Shaping a helical minibinder against BARAN1_0448

The target is BARAN1_0448, a nucleoid-associated protein from Candidatus Bipolaricaulota. The sequence used here may be just one domain of it.

Target sequence: MGASDLRNLMKEAQRLQAEVAENQKKLAAAEVEATAGGGVVKAVVTGHGDLLRVEISPEVARPEDVDLLADLIVAAVREAQAKAKELAHQTMAPLARLLPPGFGP

The site combines the target's N-terminal helix with its C-terminal helix and proline-rich tail. Facing it is an 81-residue minibinder with three helices, the first of which makes most of the contacts.

Starting binder: SNGLSTPERLELLLSYYLAGVMFQVYVERNPEKGADMSARNSMMDSLKKLGKTDDEAEIERLTDEIKADYEKMAAEMKRVQ

A model of the two together, with the target as the first chain:
């Protein structure tokens, strides 16, 4: 393995690092949503699964519905986070194919 | 290994580098997991040194060190996940 091959390796490594950083920025900027209760609760998360907001229909925002509302919020958030995980997997898939055997989940 | 062509060796070394970058991203996103970065950092330092040397004995030594560090890093990734 010659010196020029190794210098080319380092150039390609820097390109891969930049691509990882760009994909992480794309995931941070993405919004993924899910609903529960037939649409009465909507959760929105980033592509990293960080919760951005919850939107609640007034029809389930009554005192007698508080336990139901809590369950719907958990359900909507969990589904949104599952979708974000799938988006992250799809976004990183081309890079993941370059990983060595045995690395990762 | 002796069974790999030069392009295959370069591709494998790039895969180690990418794994190190991905490990760092994971740790930055999950600081509560308390992952040990030492093997990752050693591997990345060896990769940097590999890019700066023409000495065949040093290249072979650094390649062996990278493989050993990768195994430790991969085990640490499994442990914290």
């Amino acid at each position: 393995m010659g010196a020029s091959d190794l210098r080319n390796l380092m150039k390609e490594a820097q390109r891969l690092q930049a691509e990882v950083a760009e994909n992480q920025k794309k995931l941070a900027a993405a919004e993924v949503e899910a609903t529960a209760g037939g649409g009465v609760v909507k959760a929105v998360v980033t592509g990293h699964g960080d919760l951005l907001r919850v939107e609640i229909s007034p029809e389930v925002a009554r005192p007698e519905d508080v336990d139901l509302l809590a369950d719907l919020i958990v359900a909507a958030v969990r589904e949104a986070q599952a979708k974000a995980k799938e988006l992250a997997h799809q976004t990183m898939a081309p890079l993941a194919r370059l990983l060595p055997p045995g690395f990762g989940p | 290994s002796n069974g790999l062509s030069t392009p295959e060796r370069l591709e494998l070394l790039l895969s180690y580098y990418l794994a190190g970058v991905m490990f760092q991203v994971y740790v930055e996103r999950n600081p509560e997991k308390g992952a040990d970065m030492s093997a990752r950092n050693s591997m990345m330092d060896s990769l940097k040194k590999l890019g700066k040397t023409d000495d065949e004995a040093e290249i072979e030594r650094l390649t062996d060190e990278i493989k050993a560090d990768y195994e430790k890093m991969a085990a640490e990734m499994k442990r914290v996940q």

Every structure, gain, loss and tie described here is a computational estimate, not a measurement. Mutations are always in the binder, and each variant is built on and compared with the template, the best design so far.

Is L14F/Y70L predicted to bind the target less well than the template?

Result: Yes, far less well, and no reliable bound structure emerges. In the template, binder Leu14 nestles among target Leu9, Glu12, Ala13 and Leu16. Binder Tyr70, on the third helix, lies against target Pro100 and Phe103 and hydrogen-bonds to the tail's backbone. Phenylalanine may crowd the first spot, while leucine cannot make the hydrogen bonds at the second. Either could be responsible.

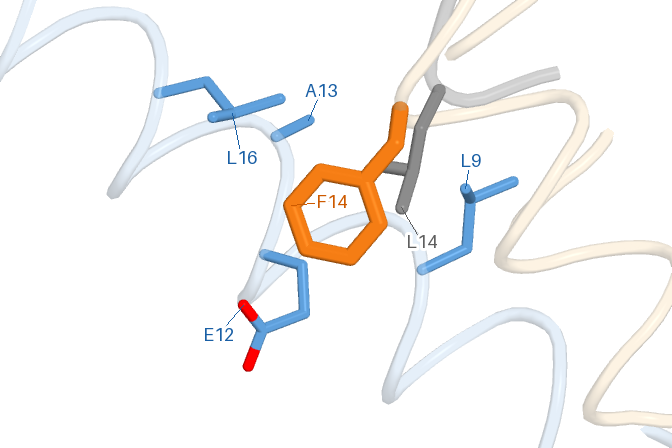
L14F, laid onto the template's pose near target Leu9, Glu12, Ala13 and Leu16, with the old side chain gray, the new one orange and target residues blue. Here and below, any dashes link polar atoms that lie close in one sampled model; the text counts only contacts that most of the models share.

Is the modelled effect of L14M/R29A on affinity enhancing, neutral or detrimental?

Result: Strongly detrimental, leaving the binder's placement uncertain. Methionine keeps position 14 hydrophobic but trades leucine's branched shape for a flexible chain. Alanine is probably too short to reach target His48, which Arg29 touches from the far end of the binder's first helix. Their effects cannot be separated.

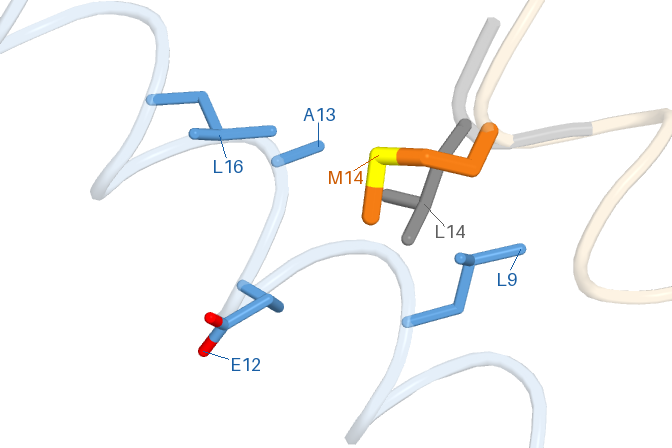
L14M beside target Leu9, Glu12, Ala13 and Leu16.

How does the predicted binding of Y17F/R29Y compare with the template's?

Result: It is much weaker, with no dependable docking. Binder Tyr17 rests on target Ala13 and hydrogen-bonds to target Gln17. Phenylalanine keeps the ring without the hydroxyl, perhaps leaving bulk with no polar bond to offset it. The charged, flexible Arg29 also becomes a stiff aromatic, so the cause is open.

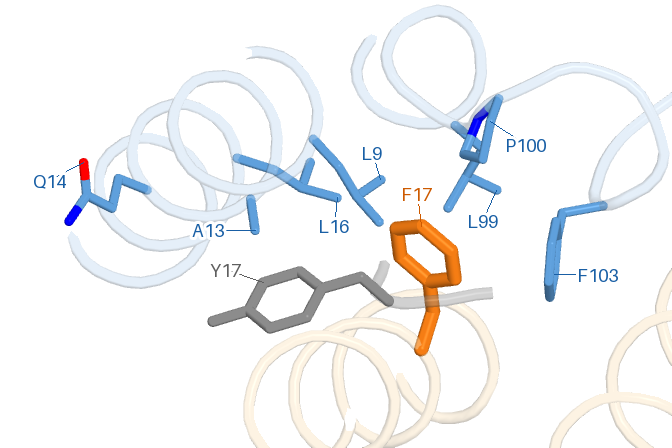
Y17F with target residues including Leu9, Ala13, Gln14 and Leu16.

Is S15T expected to be worse at binding than the template?

Result: Yes, it is worse. Binder Ser15, in the first helix, touches target Pro100, and so does threonine, so the contacts alone don't explain the drop. The extra methyl group may fit poorly, and branching close to the backbone is generally less comfortable in a helix.

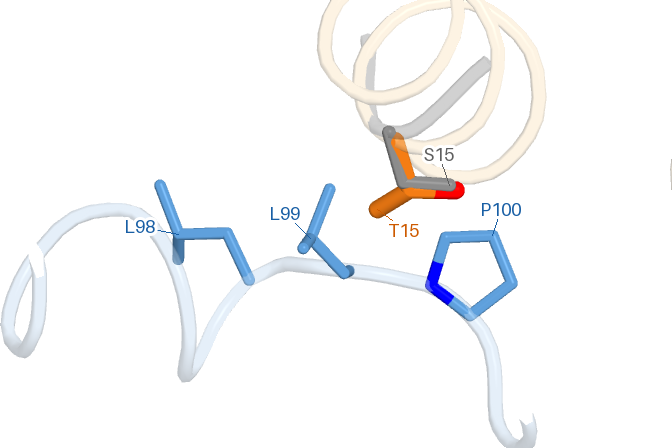
S15T next to target Leu98, Leu99 and Pro100.

What's the likely effect of L13R/R29N?

Result: Likely a large loss in binding, and the model finds no convincing complex. Binder Leu13 covers target Met1 and Leu9, greasy neighbors that offer little to a charged arginine. That mismatch is a plausible cause, though shortening binder Arg29 beside target His48 may also contribute.

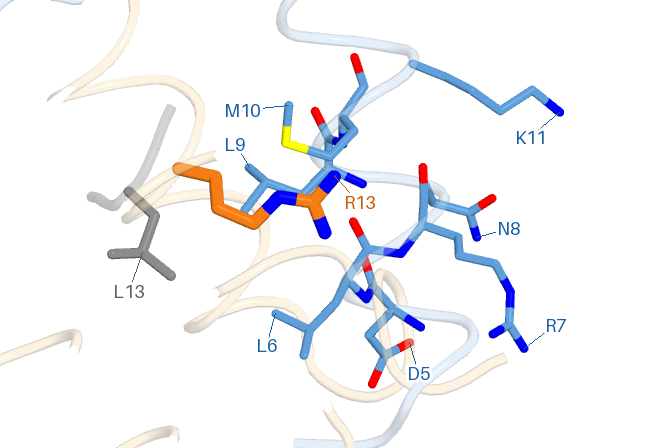
L13R, laid onto the template's pose near target Asp5, Leu6, Leu9 and Met10.

Does A19L/F23Y bind less well than the template in the predictions?

Result: Yes, by a wide margin, and its position on the target is unresolved. Binder Ala19 sits against target Pro100 and Phe103, and binder Phe23, a helical turn later, also meets Phe103. Both mutations add volume, and tyrosine brings a polar group too. Together they may leave the target's tail too little room.

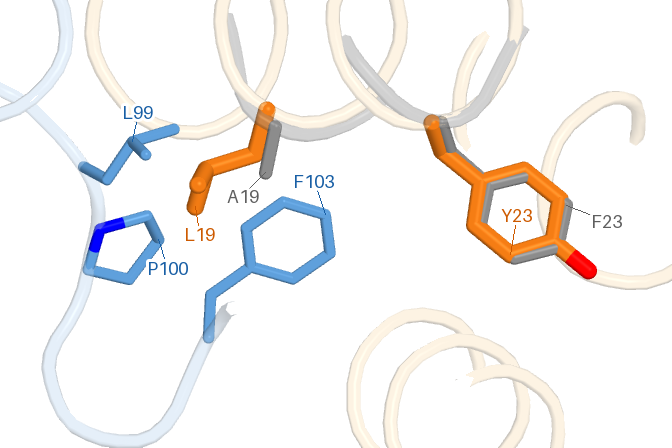
A19L/F23Y, laid onto the template's pose by target Leu99, Pro100 and Phe103.

How should the computed effect of S15L be classified?

Result: As very detrimental, with no trustworthy bound arrangement. Leucine suits helices and might seem a natural partner for target Pro100, but it is much bigger than binder Ser15. Alongside the threonine result, this suggests that space is tight here.

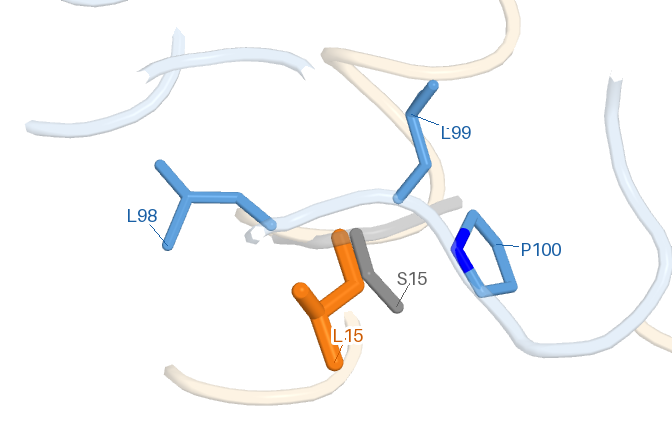
S15L, laid onto the template's pose near target Leu98, Leu99 and Pro100.

How is Y16F predicted to bind relative to the template?

Result: About as well, so the template stays. Binder Tyr16, in the first helix, leans on target Pro100, and phenylalanine does the same. Aromatic rings pair well with proline, and the hydroxyl appears to add little.

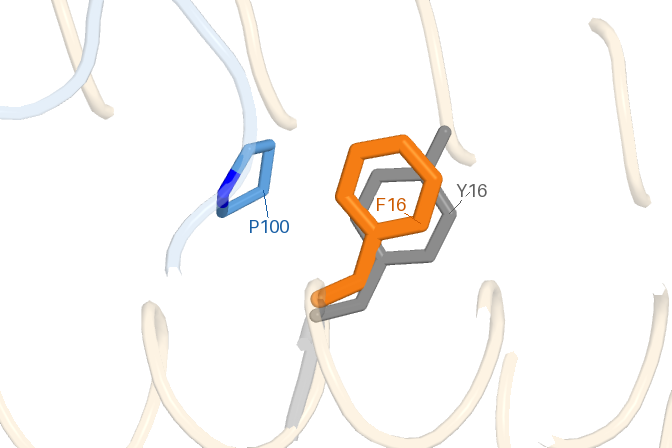
Y16F alongside target Pro100.

Is S15P a worse binder than the template in the model?

Result: Yes, far worse, although the new proline still touches target Pro100 as serine did. Proline lacks the backbone NH that a helix needs for hydrogen bonding, and its ring adds bulk. It probably strains the binder's main helix at an already cramped point.

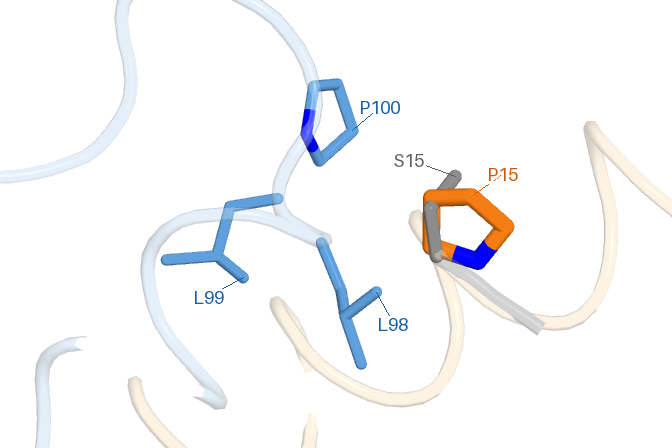
S15P beside target Leu98, Leu99 and Pro100.

What is D54S likely to do?

Result: Likely weaken binding a great deal. Binder Asp54, in the loop between the second and third helices, only grazes target Ala3, and serine only grazes target Met1. Such faint contacts don't account for the loss. Aspartate may help organize the loop, but that is a guess.

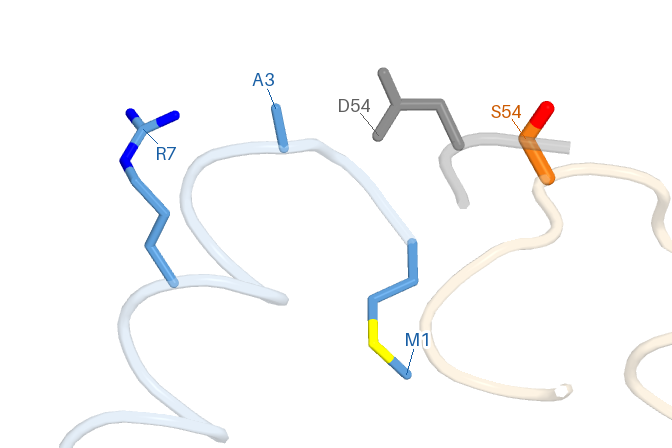
D54S near target Met1, Ala3 and Arg7.

Is V25A/R40F expected to bind less well than the template?

Result: No, it is predicted to bind better and becomes the template. Binder position 25, in the first helix, touches target Gln24 as either valine or alanine. Position 40, in the second, makes no lasting target contact as arginine or phenylalanine. Elsewhere, binder Met22 picks up target Phe103. Alanine may let the helix settle closer, or Phe40 may act through the binder's own fold; neither is tested alone.

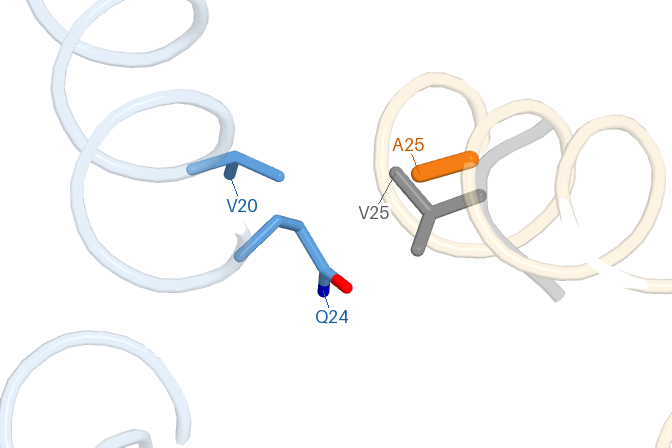
V25A facing target Val20 and Gln24.

Would V21P/A25E enhance, preserve or harm computed affinity?

Result: Harm it severely, and the binder shifts on the target. Binder Val21 touches target Gln17 and Val20, whereas proline keeps only Gln17, and Glu25 hardly reaches target Gln24. Binder Tyr16, Leu18 and Arg29 lose their links to target Pro100, Leu95 and His48, respectively. New contacts, including a salt bridge from binder Glu11 to target Arg97, don't compensate. A mid-helix proline is a natural suspect, though the larger, charged glutamate may share the blame.

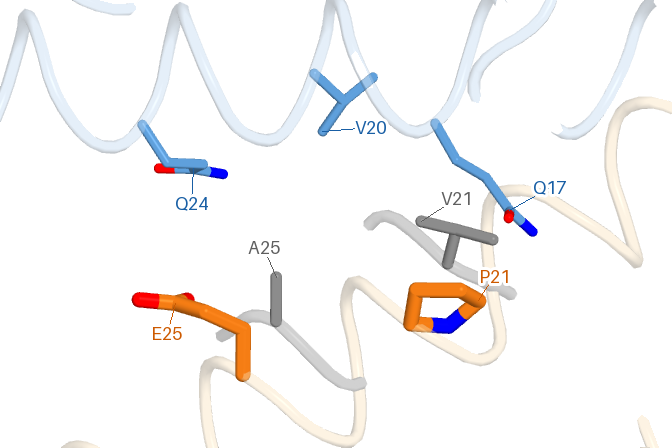
V21P/A25E opposite target Gln17, Val20 and Gln24.

How does Y17A/M22F fare against the template in modelled binding?

Result: It binds more tightly in the model, and both mutations are carried forward. Binder Ala17 gives up the hydrogen bond to target Gln17 and just brushes target Ala13. Binder Phe22 keeps methionine's contacts with target Val20 and Leu99 and exchanges Phe103 for Leu95. Binder Thr6, Leu10 and Leu13 gain contacts at the target's N-terminus, while Leu18, Ala25 and Asp54 lose some. The new ring may fill the hydrophobic patch better, and removing tyrosine may help the helix reseat. Whichever matters more, that hydrogen bond is dispensable in this setting.

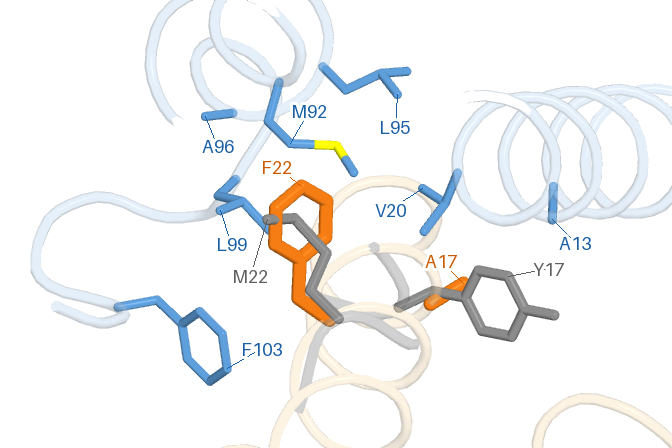
Y17A/M22F with target residues including Ala13, Val20, Leu95 and Leu99.

Is V80I predicted to be worse at binding than the template?

Result: No, it is roughly equivalent and is not kept. Position 80 ends the binder's third helix, and neither valine nor isoleucine stays in touch with the target. An extra carbon there presumably has little to act on.

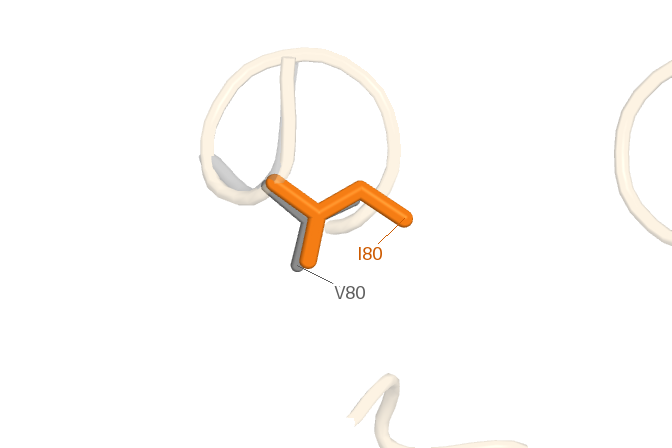
V80I, with no target residue close enough to be drawn.

What's the likely consequence of A19V?

Result: Likely a steep loss in binding. Valine touches target Pro100 and Phe103 just as binder Ala19 does, but its neighbors suffer: binder Tyr16 loses Pro100, and binder Tyr70 and Met73 lose Phe103. New contacts from binder Leu47 and Asp54 to the target's first helix don't make up for it. Valine seems to wedge the tail away, which would also fit the earlier variant with leucine here.

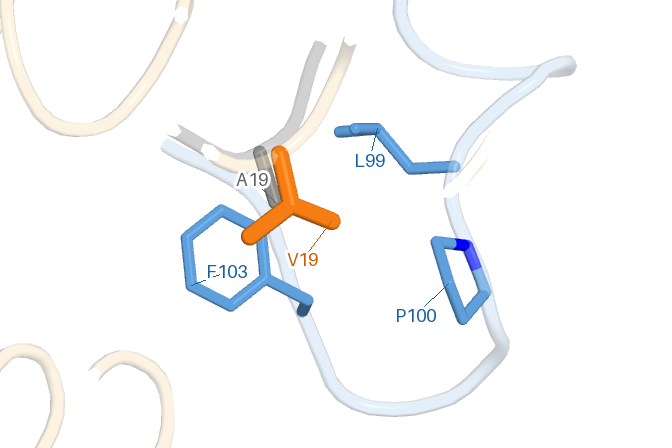
A19V against target Leu99, Pro100 and Phe103.

Does the model have L14D/A74V binding less well than the template?

Result: Yes, much less well, with no credible binding geometry. Aspartate puts a negative charge where binder Leu14 meets target Leu9, Ala13, Leu16 and the likewise negative Glu12. Valine enlarges Ala74, which touches target Phe103 from the binder's third helix. Burying a charge and crowding the tail are both plausible costs.

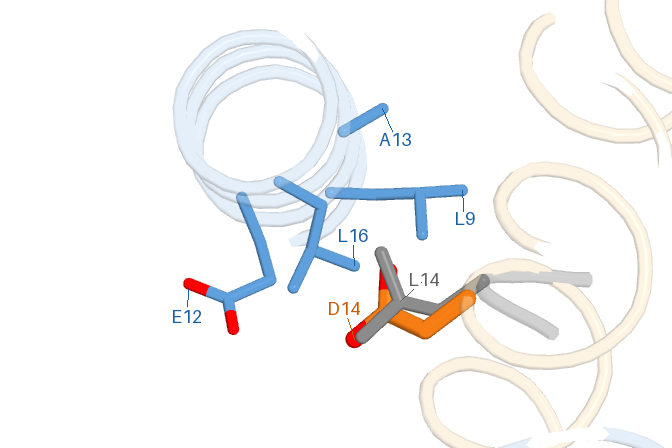
L14D among target Leu9, Glu12, Ala13 and Leu16.

Is F22Y/K78L enhancing, neutral or detrimental for predicted affinity?

Result: Heavily detrimental. Binder Tyr22 keeps phenylalanine's partners, target Val20, Leu95 and Leu99, but none of their side chains can hydrogen-bond to its hydroxyl. In the binder's third helix, Leu78 drops the faint contact of Lys78 with target Gly102. Binder Leu10 also loses target Leu9, while binder Asp54 gains a bond to the backbone of target Ala3. An unsatisfied hydroxyl is a reasonable explanation, though K78L cannot be ruled out.

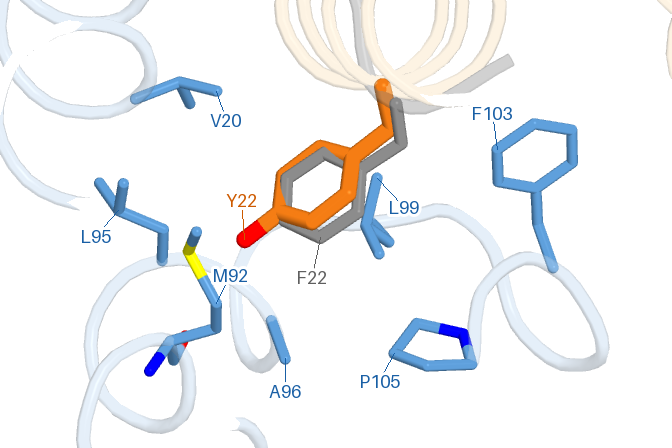
F22Y amid target residues including Val20, Met92, Leu95 and Leu99.

How is V21S computed to bind compared with the template?

Result: More tightly, by prediction, and it becomes the template. Binder Ser21 keeps valine's contacts with target Gln17 and Val20. Next door, binder Phe22 now also reaches target Met92 and Ala96, and binder Ala25 regains target Gln24. The smaller side chain probably lets the intact helix lie closer and seat the ring more deeply.

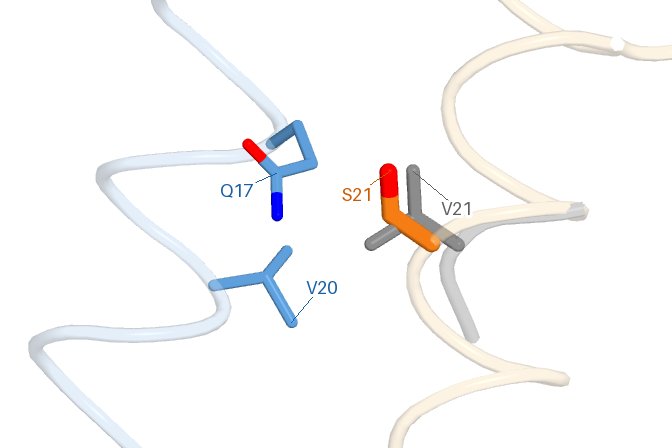
V21S beside target Gln17 and Val20.

The best design overall carries Y17A/V21S/M22F/V25A/R40F. It is predicted to bind far better than the starting binder, and its interface is modelled with confidence.

Final binder: SNGLSTPERLELLLSYALAGSFFQAYVERNPEKGADMSAFNSMMDSLKKLGKTDDEAEIERLTDEIKADYEKMAAEMKRVQ

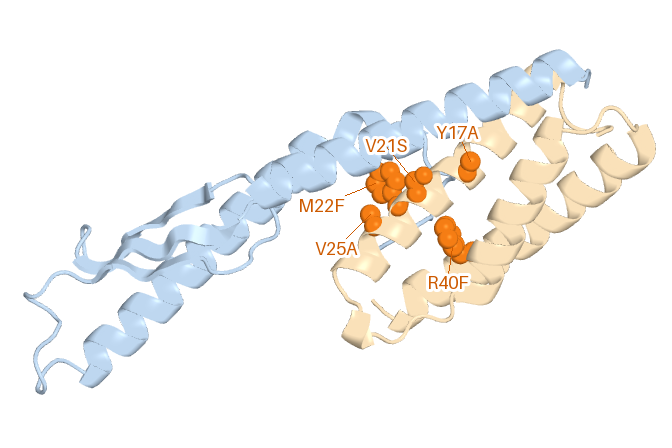
The whole final complex, with the target pale blue, the binder pale orange and side chains that differ from the start as orange spheres.

For this target, the predictions favor a binder helix that mixes hydrophobic anchors with small side chains. Binder Leu10, Leu13 and Leu14 cover the target's N-terminal helix, supported by Leu47, Leu50 and Ile59. Binder Leu18 meets target Leu95, Leu98 and Leu99, and Phe22 bridges target Val20 and the C-terminal helix. Small residues at binder positions 17, 21 and 25 suit the face opposite target Ala13 through Gln24, although only Ser21 is tested alone.

At the target's tail, the predictions favor keeping binder Ser15 and Ala19 small, with either aromatic tested at position 16 against target Pro100. Binder Tyr70, Met73, Ala74 and Met77 surround target Phe103. Binder Asp54 is worth keeping despite its faint contact, and so, more tentatively, is Arg29, which reaches target Gln24 and His48.

The clearest things to avoid are extra bulk at binder positions 15 and 19 and proline within the main helix. Charges at 13 or 14, other replacements for Leu14 and a hydroxyl on the ring at 22 also look unfavorable, though that evidence comes from paired mutations.